# Recognition of a DUF1659 protein by an antibody Fv

The target is a DUF1659 domain-containing protein from Evansella.

Target sequence: MGDLTSTRLSVVYIADYTTDGDPVFKVRQFRNILPQASNENLFNAAVAISSLQQHELHRVERNNSYELAE

Starting Fv, numbered sequentially along each chain: VH: QVQLVQSGAEVKKPGASVKVSCRASGYNLTKSLTSWVRQAPGQGLEWMGWIWPEYGMMDYSQKLQGRVTMTTDTSTNTVYMELRTLQSDDTAVYYCARLKLSKKGKGGDFAIDVWGQGTTVTVSS VL: DVVMTQSPLSLPVTLGQPASISCRSSQSSLDSKGNHSFNWFQQGPGQSPRRLIYKASTRDSGVPDRFSGSGSGTDFTLKISRVEAEDVGVYYCMQNLFLLFTFGGGTKVEIK

The two are predicted to dock like this:
């Protein structure tokens, strides 16, 4: 059992394109995620949230931070 | 009947904490987001945050991040909002509200469709 | 941060006359289906708020047809075609951007 200190969910979306056609990415981050939340549930939540916005969903990331001990 | 019933008025001193309850009846709160909104005397509505129990997600306004915690008790179908390190400008009426994601067809809709009756919190110096 | 600016802050109106309330957002709430996650709420004296309009222009159930919402992008308007005594209260716009909710400052409608 690790010393989990935080879990974050990042929803990365395409906010715009450059004149050369390259995507410009932005992130909506949710900093208050219960550690027991499953990856499947977090992905489904991100899809639901993204369906309400004009910007294309690019990817969904989960980030867990742990305090290390010996 | 869908309704939200909140706990009673609170009087607190600066530096204390308050925990307001919001009990849902007529629906399972785990399937909905519960939002909290407050209103200082003579002022407008201020969004505080929401809790989405099904997914284990909460989001808090930037202003309140670090001072607010929202939790659920599924056995009593109740959401709690705790605000810590109270100051006089935290004096307000605190509302819980159901935020319903309607997914009929394509393109969802979020609606604040049910409000609690409000809980007055007074922080006196 | 999203900033919502309502105008006017106070709107004294004559019974039976039209009223118009504006709201401007610093960021668009347009969704992938071309809808705006933009709402109007009404709060009568001593009451909880209630929703009038959602998706910028759709009236909620039980809302009289004298209320209408319009606008696109970042500029939105709530209109009351004929103000009645029961319309007294404070009106708030609200935007949802990736479940980040922002209320406008409110517009107090009162009978002069």
């Amino acid at each position: 059992m690790g010393d989990l200190t935080s879990t974050r969910l990042s929803v990365v979306y395409i906010a715009d394109y450059t004149t050369d056609g390259d995507p410009v990415f932005k992130v909506r981050q949710f900093r208050n995620i219960l550690p027991q939340a499953s990856n499947e549930n977090l992905f489904n939540a991100a899809v639901a949230i993204s369906s309400l916005q004009q910007h294309e969903l690019h990817r969904v990331e989960r980030n867990n931070s742990y305090e290390l001990a010996e | 009947q869908v309704q939200l019933v909140q706990s009673g008025a609170e009087v607190k001193k600066p530096g204390a904490s308050v925990k307001v309850s919001c009990r849902a009846s007529g629906y399972n709160l785990t399937k909905s987001l519960t939002s909290w909104v407050r209103q200082a005397p003579g002022q407008g509505l201020e969004w505080m945050g929401w809790i989405w129990p099904e997914y284990g997600m909460m989001d808090y306004s930037q202003k309140l991040q670090g001072r607010v915690t929202m939790t659920t008790d599924t056995s009593t179908n109740t959401v709690y909002m705790e605000l810590r390190t109270l100051q006089s400008d935290d004096t307000a009426v605190y509302y819980c509200a159901r935020l319903k994601l309607s997914k009929k067809g394509k393109g969802g809709d979020f609606a604040i469709d049910v409000w609690g009756q409000g809980t007055t919190v007074t922080v006196s110096s | 941060d999203v900033v919502m600016t309502q105008s006017p802050l106070s709107l004294p109106v004559t019974l039976g006359q039209p009223a118009s309330i504006s709201c401007r957002s610093s960021q668009s709430s347009l969704d992938s289906k071309g809808n705006h996650s933009f709402n109007w709420f009404q709060q009568g004296p001593g009451q909880s708020p209630r929703r009038l309009i959602y998706k910028a222009s759709t009236r909620d159930s039980g809302v009289p047809d004298r209320f209408s919402g319009s606008g696109s992008g970042t500029d939105f308007t709530l209109k009351i075609s004929r103000v009645e005594a029961e319309d007294v209260g404070v009106y708030y716009c609200m935007q949802n951007l990736f479940l980040l909710f922002t209320f406008g400052g409110g517009t107090k409608v009162e009978i002069k």

All structures and binding effects described here are computed predictions, and none is an experimental observation.

## The loops around target Leu52

The first mutant, heavy-chain p.Asp109Pro, leaves predicted binding about level with the starting design, which remains the template, the best design so far on which each edit is made. Aspartate and proline at this CDR-H3 position both only graze target Leu52. Removing a charge and restricting the backbone apparently matter little at such a marginal contact.

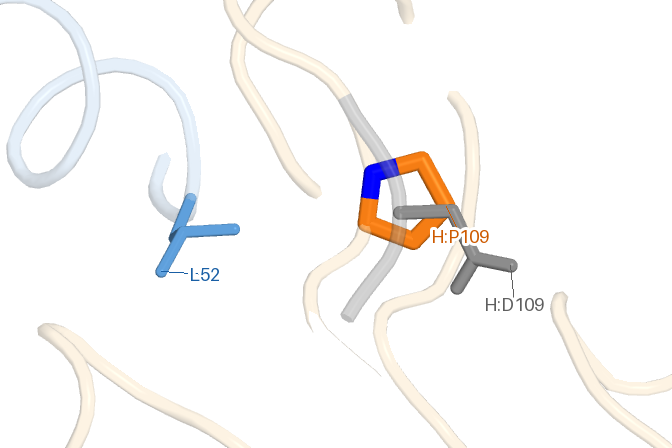
Heavy-chain p.Asp109Pro beside target Leu52, with the old side chain in gray, the new one in orange and the target in blue. Throughout, dashed lines are the polar contacts of just the one model drawn; the description keeps to bonds found in a majority of the models.

Light-chain p.Asp31Gln, in CDR-L1, brings neither a predicted gain nor a loss. The aspartate rests against target Leu52, whereas the longer, neutral glutamine finds no lasting partner. This suggests that the original contact, between a charged residue and a hydrocarbon side chain, contributes little.

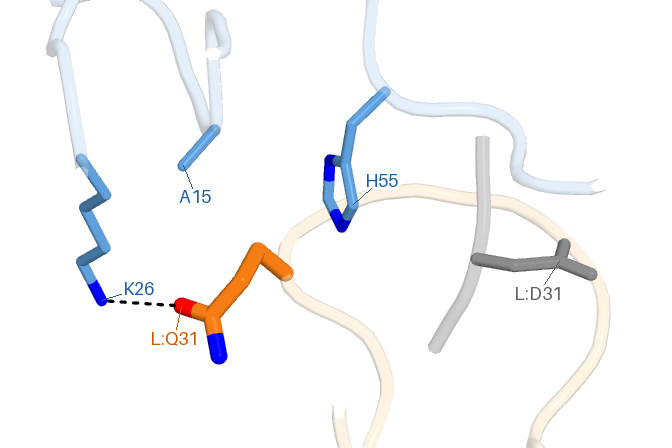
Light-chain p.Asp31Gln with target Ala15, Lys26 and His55, the old binder superimposed on the new pose.

An aromatic residue at the same site, light-chain p.Asp31Phe, is also predicted to bind about as well as the template. Phenylalanine lies against target His55 instead of Leu52, while heavy-chain Leu101 gains contact with that leucine. However, light-chain Leu30 loses its backbone hydrogen bond with target Gln54, and light-chain Ser32 its bond to the backbone of target Ser51. The new packing may offset the lost bonds.

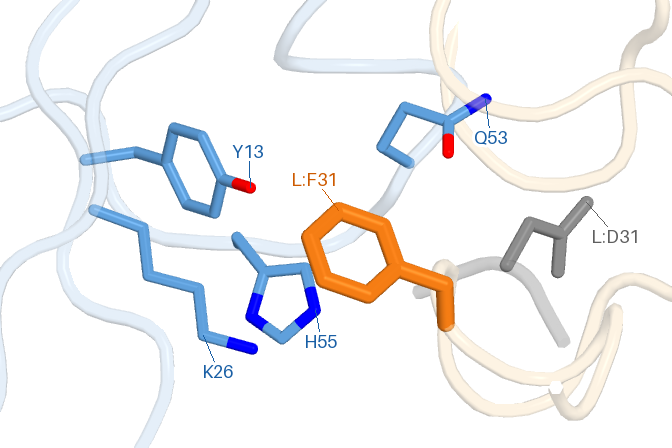
Light-chain p.Asp31Phe with target Tyr13, Lys26, Gln53 and His55, the old binder overlaid on the new pose.

## Backbone pairing at target Asn32

Heavy-chain p.Met58Ile is predicted to destabilize the complex and is not kept. In CDR-H2, the methionine forms a backbone-to-backbone hydrogen bond with target Asn32 and lies against both that residue and target Leu34. Isoleucine preserves the interactions with the asparagine but no longer reaches the leucine. Its shorter side chain, branched close to the backbone, may fit this target loop less easily than flexible methionine does.

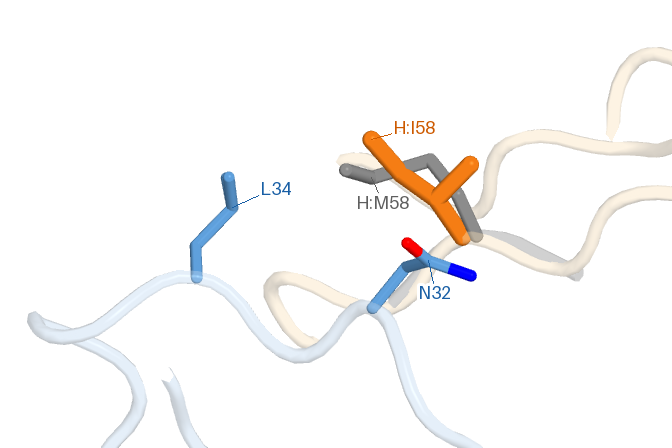
Heavy-chain p.Met58Ile next to target Asn32 and Leu34.

## The end of the target helix

With heavy-chain p.Gly108Asn, the modelled interface is about as favorable as before. This CDR-H3 glycine only brushes target Ser51 and Leu52, at the end of a helix. Asparagine makes fuller contact with the leucine, but a polar amide probably has little to gain from a nonpolar neighbor.

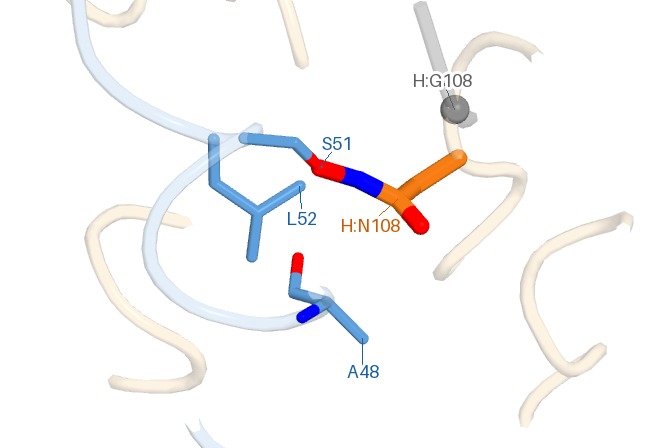
Heavy-chain p.Gly108Asn with target Ala48, Ser51 and Leu52.

Light-chain p.Asp31Ile makes no appreciable difference to predicted binding. The residue gives up contact with target Leu52 and takes over from light-chain Leu30 as the backbone partner of target Gln54. Elsewhere, light-chain Ser32 loses its hydrogen bond to the backbone of target Ser51, and the backbone of light-chain Leu99 gains one to target Arg28. The bonds seem to be redistributed without net benefit.

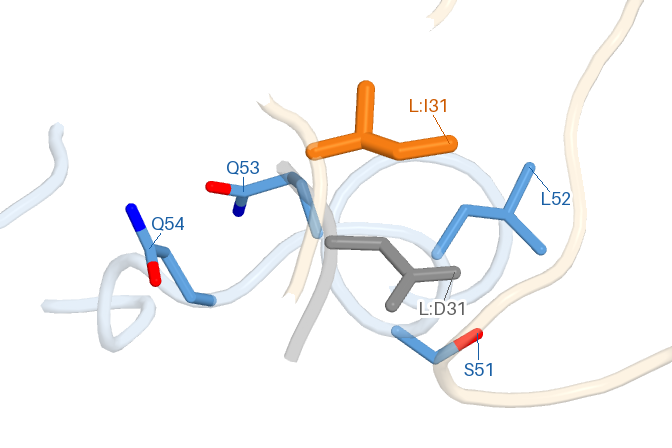
Light-chain p.Asp31Ile alongside target Ser51, Leu52, Gln53 and Gln54.

The heavy-chain p.Leu101Gln mutant is a comparable predicted binder to the template. The CDR-H3 leucine sits at the fringe of target Ala48 and Leu52, and glutamine settles more closely against the latter. Tolerance of a polar replacement suggests that this position is not a hydrophobic anchor.

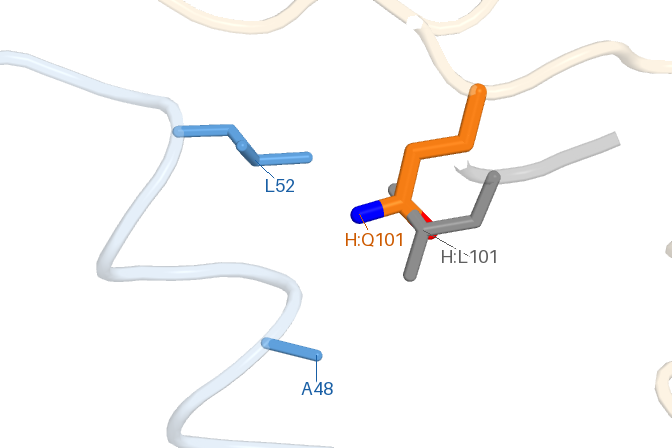
Heavy-chain p.Leu101Gln near target Ala48 and Leu52.

Light-chain p.Leu97Ile, in CDR-L3, is likewise neutral in the prediction, so the template is still the starting design. Moving the side-chain branch removes a faint contact with target Gln53, and light-chain Ser32 again loses its bond to the backbone of target Ser51. Neither interaction appears essential.

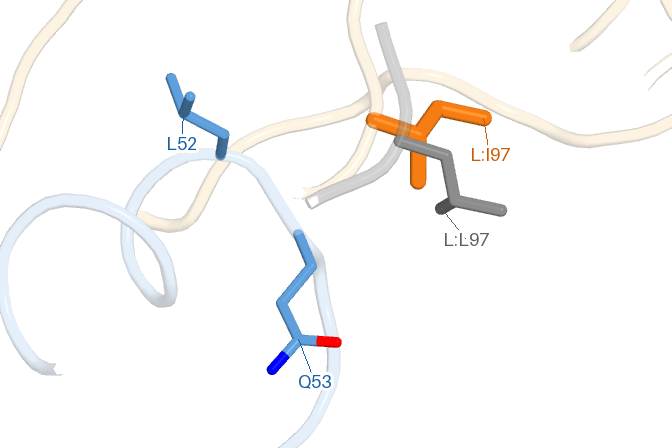
Light-chain p.Leu97Ile with target Leu52 and Gln53.

## Along the helix, from target Asn41 to Leu52

Heavy-chain p.Tyr55Lys is predicted to bind more tightly, and this mutant becomes the template. Tyrosine and lysine at this CDR-H2 position both lie against target Asn41 and Ala45, while heavy-chain Gln65 loses its packing with target Arg31. These contacts do not explain the gain. One possibility is that the lysine's methylene groups replace the ring as a packing surface while its positive charge suits a target that is acidic overall, although no new salt bridge appears.

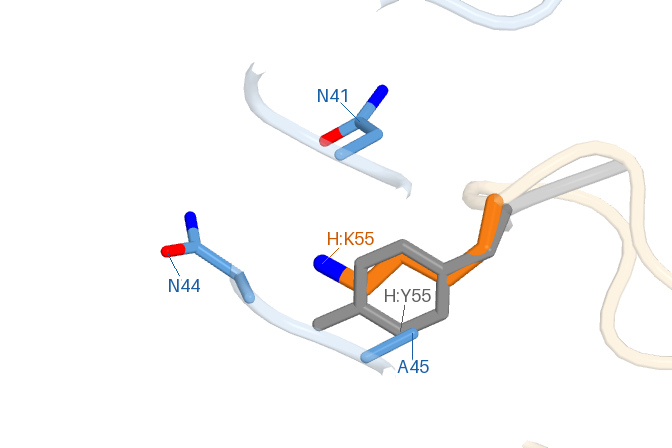
Heavy-chain p.Tyr55Lys beside target Asn41, Asn44 and Ala45.

On the new template, light-chain p.Asp31Thr leaves predicted affinity essentially unchanged. Threonine meets target Leu52 as aspartate does. With glutamine, phenylalanine and isoleucine also tolerated, the position shows no evident preference for charge, size or polarity.

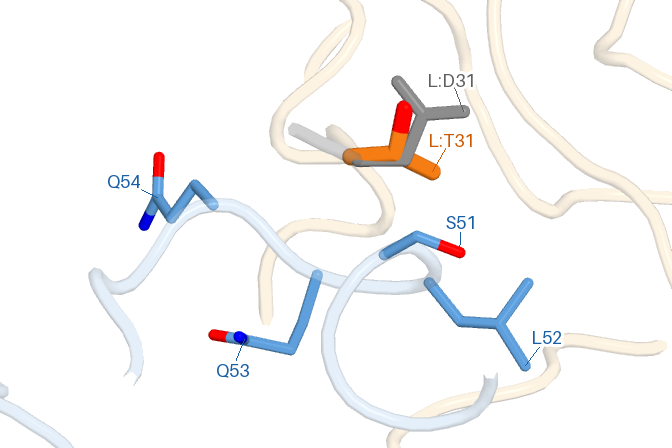
Light-chain p.Asp31Thr with target Ser51, Leu52, Gln53 and Gln54.

## The target Arg28–Leu34 segment and the Gln53 loop

Heavy-chain p.Met58Arg is predicted neither to stabilize nor to destabilize the complex. Arginine keeps the backbone pairing and packing with target Asn32, loses contact with target Leu34, and adds a side-chain hydrogen bond to the asparagine's backbone. That bond may compensate, or the leucine contact may simply be dispensable. Like methionine, arginine has a flexible, unbranched stem.

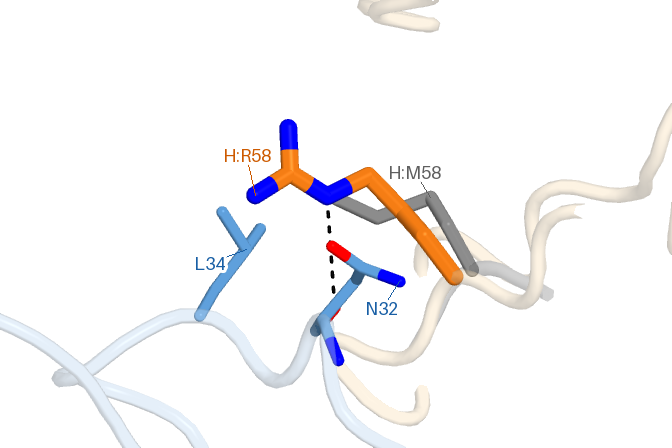
Heavy-chain p.Met58Arg near target Asn32 and Leu34.

For light-chain p.Leu97His, predicted binding stays where it is. In this template the leucine skims target Leu52 and Gln53, and histidine holds no persistent contact at all. As with isoleucine, there seems to be little to lose here.

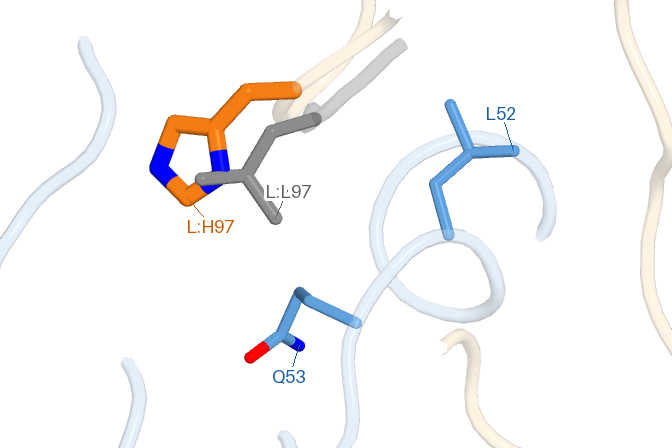
Light-chain p.Leu97His beside target Leu52 and Gln53.

Heavy-chain p.Asp59Ser also matches the template in predicted binding. Serine retains this CDR-H2 position's contact with target Phe30 but cannot form the aspartate's salt bridge with target Arg28. The backbone of light-chain Phe98 loses its hydrogen bond to the same arginine, while heavy-chain Gln65 regains contact with target Arg31. Charged groups must shed water to pair, which may be why the salt bridge seems to offer little net advantage.

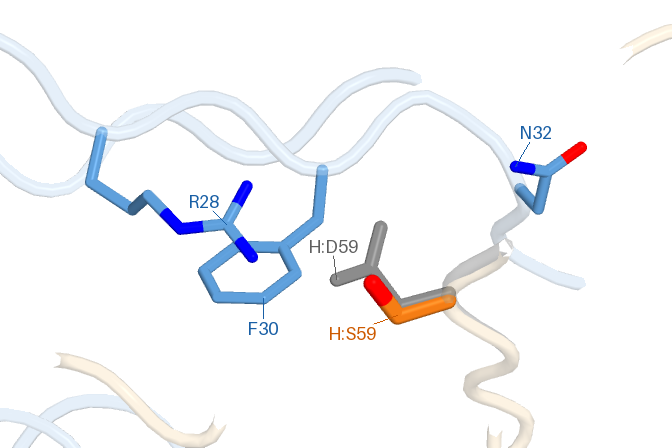
Heavy-chain p.Asp59Ser with target Arg28, Phe30 and Asn32.

Heavy-chain p.Met58Leu gives a poorer predicted binder, and methionine stays in the template. Leucine maintains the backbone bond with target Asn32 and touches both target Asn32 and Leu34, so the contacts offer no explanation. Since isoleucine also brings a predicted loss, the difficulty may lie in accommodating a branched hydrophobic side chain beside the paired backbones.

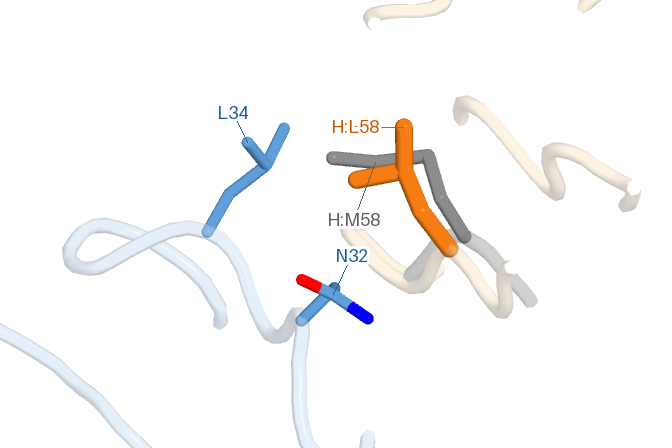
Heavy-chain p.Met58Leu alongside target Asn32 and Leu34.

## CDR-H3 opposite target Ser51

The modelled interface improves with heavy-chain p.Gly108Thr, which is carried forward in the template. The glycine bonds to target Ser51 through its backbone, whereas threonine does so through its side-chain hydroxyl. Heavy-chain Trp50 also gains contact with target Ile49, and light-chain Leu97 with target Gln53.

A short hydroxyl-bearing side chain is a natural partner for serine and may also steady the loop. Asparagine, tried on the earlier template, makes no such bond and gives no predicted gain, so merely replacing glycine seems insufficient.

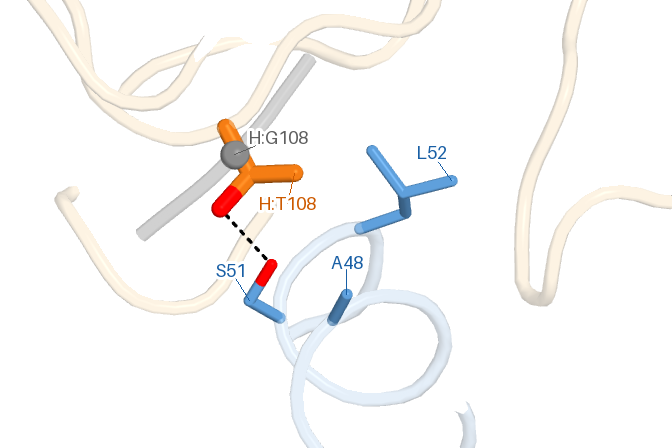
Heavy-chain p.Gly108Thr with target Ala48, Ser51 and Leu52.

## CDR-H2 and CDR-L2

Heavy-chain p.Met58Ser has no clear effect on the predicted stability of the complex. Serine keeps the backbone bond with target Asn32 but gives up the packing against target Asn32 and Leu34, and heavy-chain Gln65 loses its hydrogen bond to that asparagine. Lost packing is therefore an unlikely explanation for the isoleucine result. A penalty for branched aliphatic shape better fits all the replacements tried here, though it remains an inference.

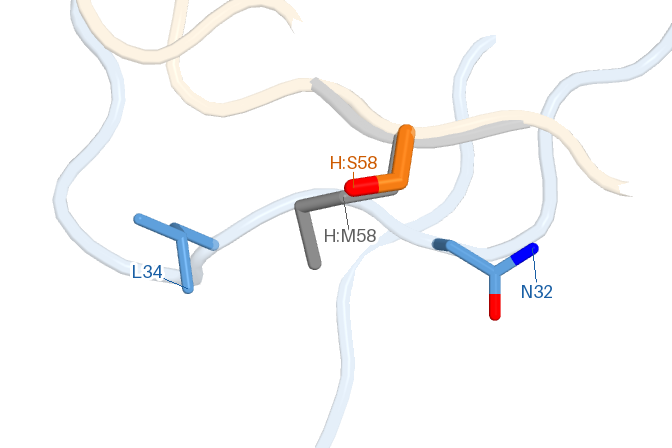
Heavy-chain p.Met58Ser beside target Asn32 and Leu34.

The charge reversal heavy-chain p.Glu54Lys yields an equivalent predicted binder. Both residues form a hydrogen bond to target Asn41 through their backbone, which requires no particular side chain. The result cautions against attributing the predicted gain at neighboring heavy-chain Lys55 to overall charge alone.

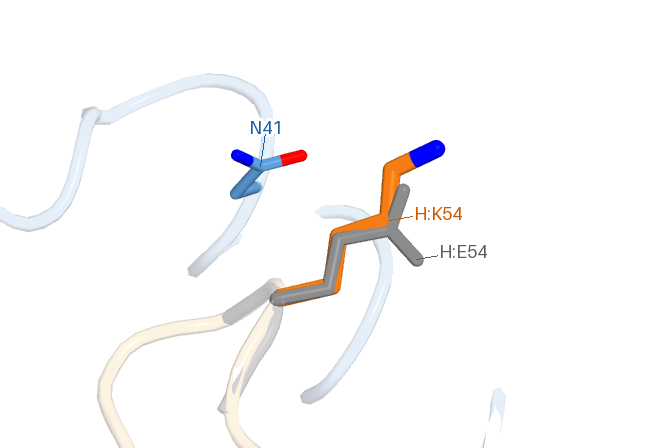
Heavy-chain p.Glu54Lys next to target Asn41.

Light-chain p.Lys55Arg, in CDR-L2, is predicted to bind much as the template does and is not adopted. Lysine makes only glancing contact with target Leu52, and arginine has no stable contact. The edit conserves charge at a site that appears peripheral.

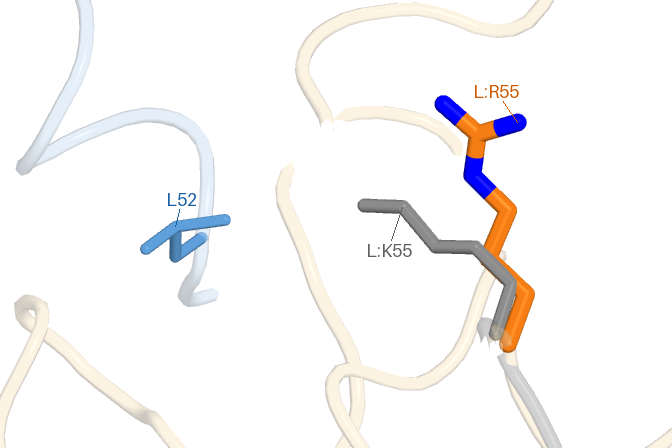
Light-chain p.Lys55Arg near target Leu52.

## The interface as a whole

The best design carries heavy-chain p.Tyr55Lys/p.Gly108Thr with the original light chain. It is a far better predicted binder than the starting Fv, and its interface is modelled with confidence.

Final Fv: VH: QVQLVQSGAEVKKPGASVKVSCRASGYNLTKSLTSWVRQAPGQGLEWMGWIWPEKGMMDYSQKLQGRVTMTTDTSTNTVYMELRTLQSDDTAVYYCARLKLSKKGKGTDFAIDVWGQGTTVTVSS VL: DVVMTQSPLSLPVTLGQPASISCRSSQSSLDSKGNHSFNWFQQGPGQSPRRLIYKASTRDSGVPDRFSGSGSGTDFTLKISRVEAEDVGVYYCMQNLFLLFTFGGGTKVEIK

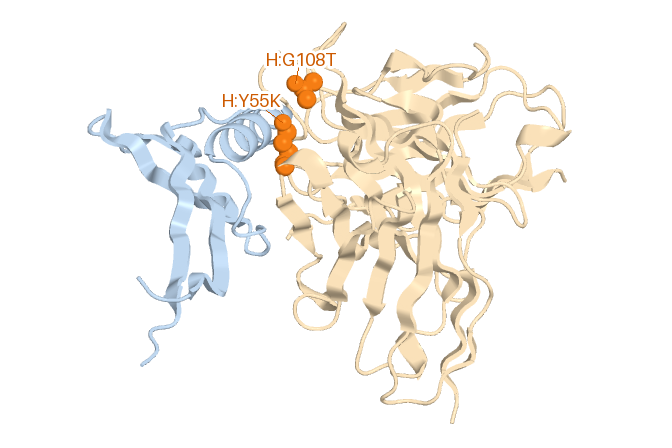
The whole final complex, with the target in pale blue, the binder in pale orange and the side chains that differ from the start as orange spheres.

The predictions favor a binder that covers the target's hydrophobic surface with aromatic and other nonpolar side chains. Heavy-chain Met57 nestles among target Leu9, Phe30, Ile33, Leu42 and Ala45, and heavy-chain Trp50 and Trp52 together cover target Phe30, Ala45 and Ile49. Heavy-chain Phe110 and light-chain Leu99 meet target Leu52, while light-chain Phe98 spans target Tyr13, Arg28, Ile49, Ser50 and Gln53. Backbone pairing flanks this core: heavy-chain Gly56 and Met58 with target Leu34 and Asn32, and light-chain Leu30 and Ser32 with the target Ser51–Gln54 stretch. Apart from heavy-chain Met58, these binder residues are untested by edits, so their importance is inferred from the modelled structure.

Around this core, the predictions favor lysine over tyrosine at heavy-chain position 55, against target Asn41 and Ala45, and threonine at heavy-chain position 108, offering a hydroxyl to target Ser51. They are indifferent to the replacements tried at light-chain positions 31, 55 and 97 and heavy-chain positions 54, 59, 101 and 109. At heavy-chain position 58 they accept methionine, arginine or serine, and the residues to avoid are isoleucine and leucine.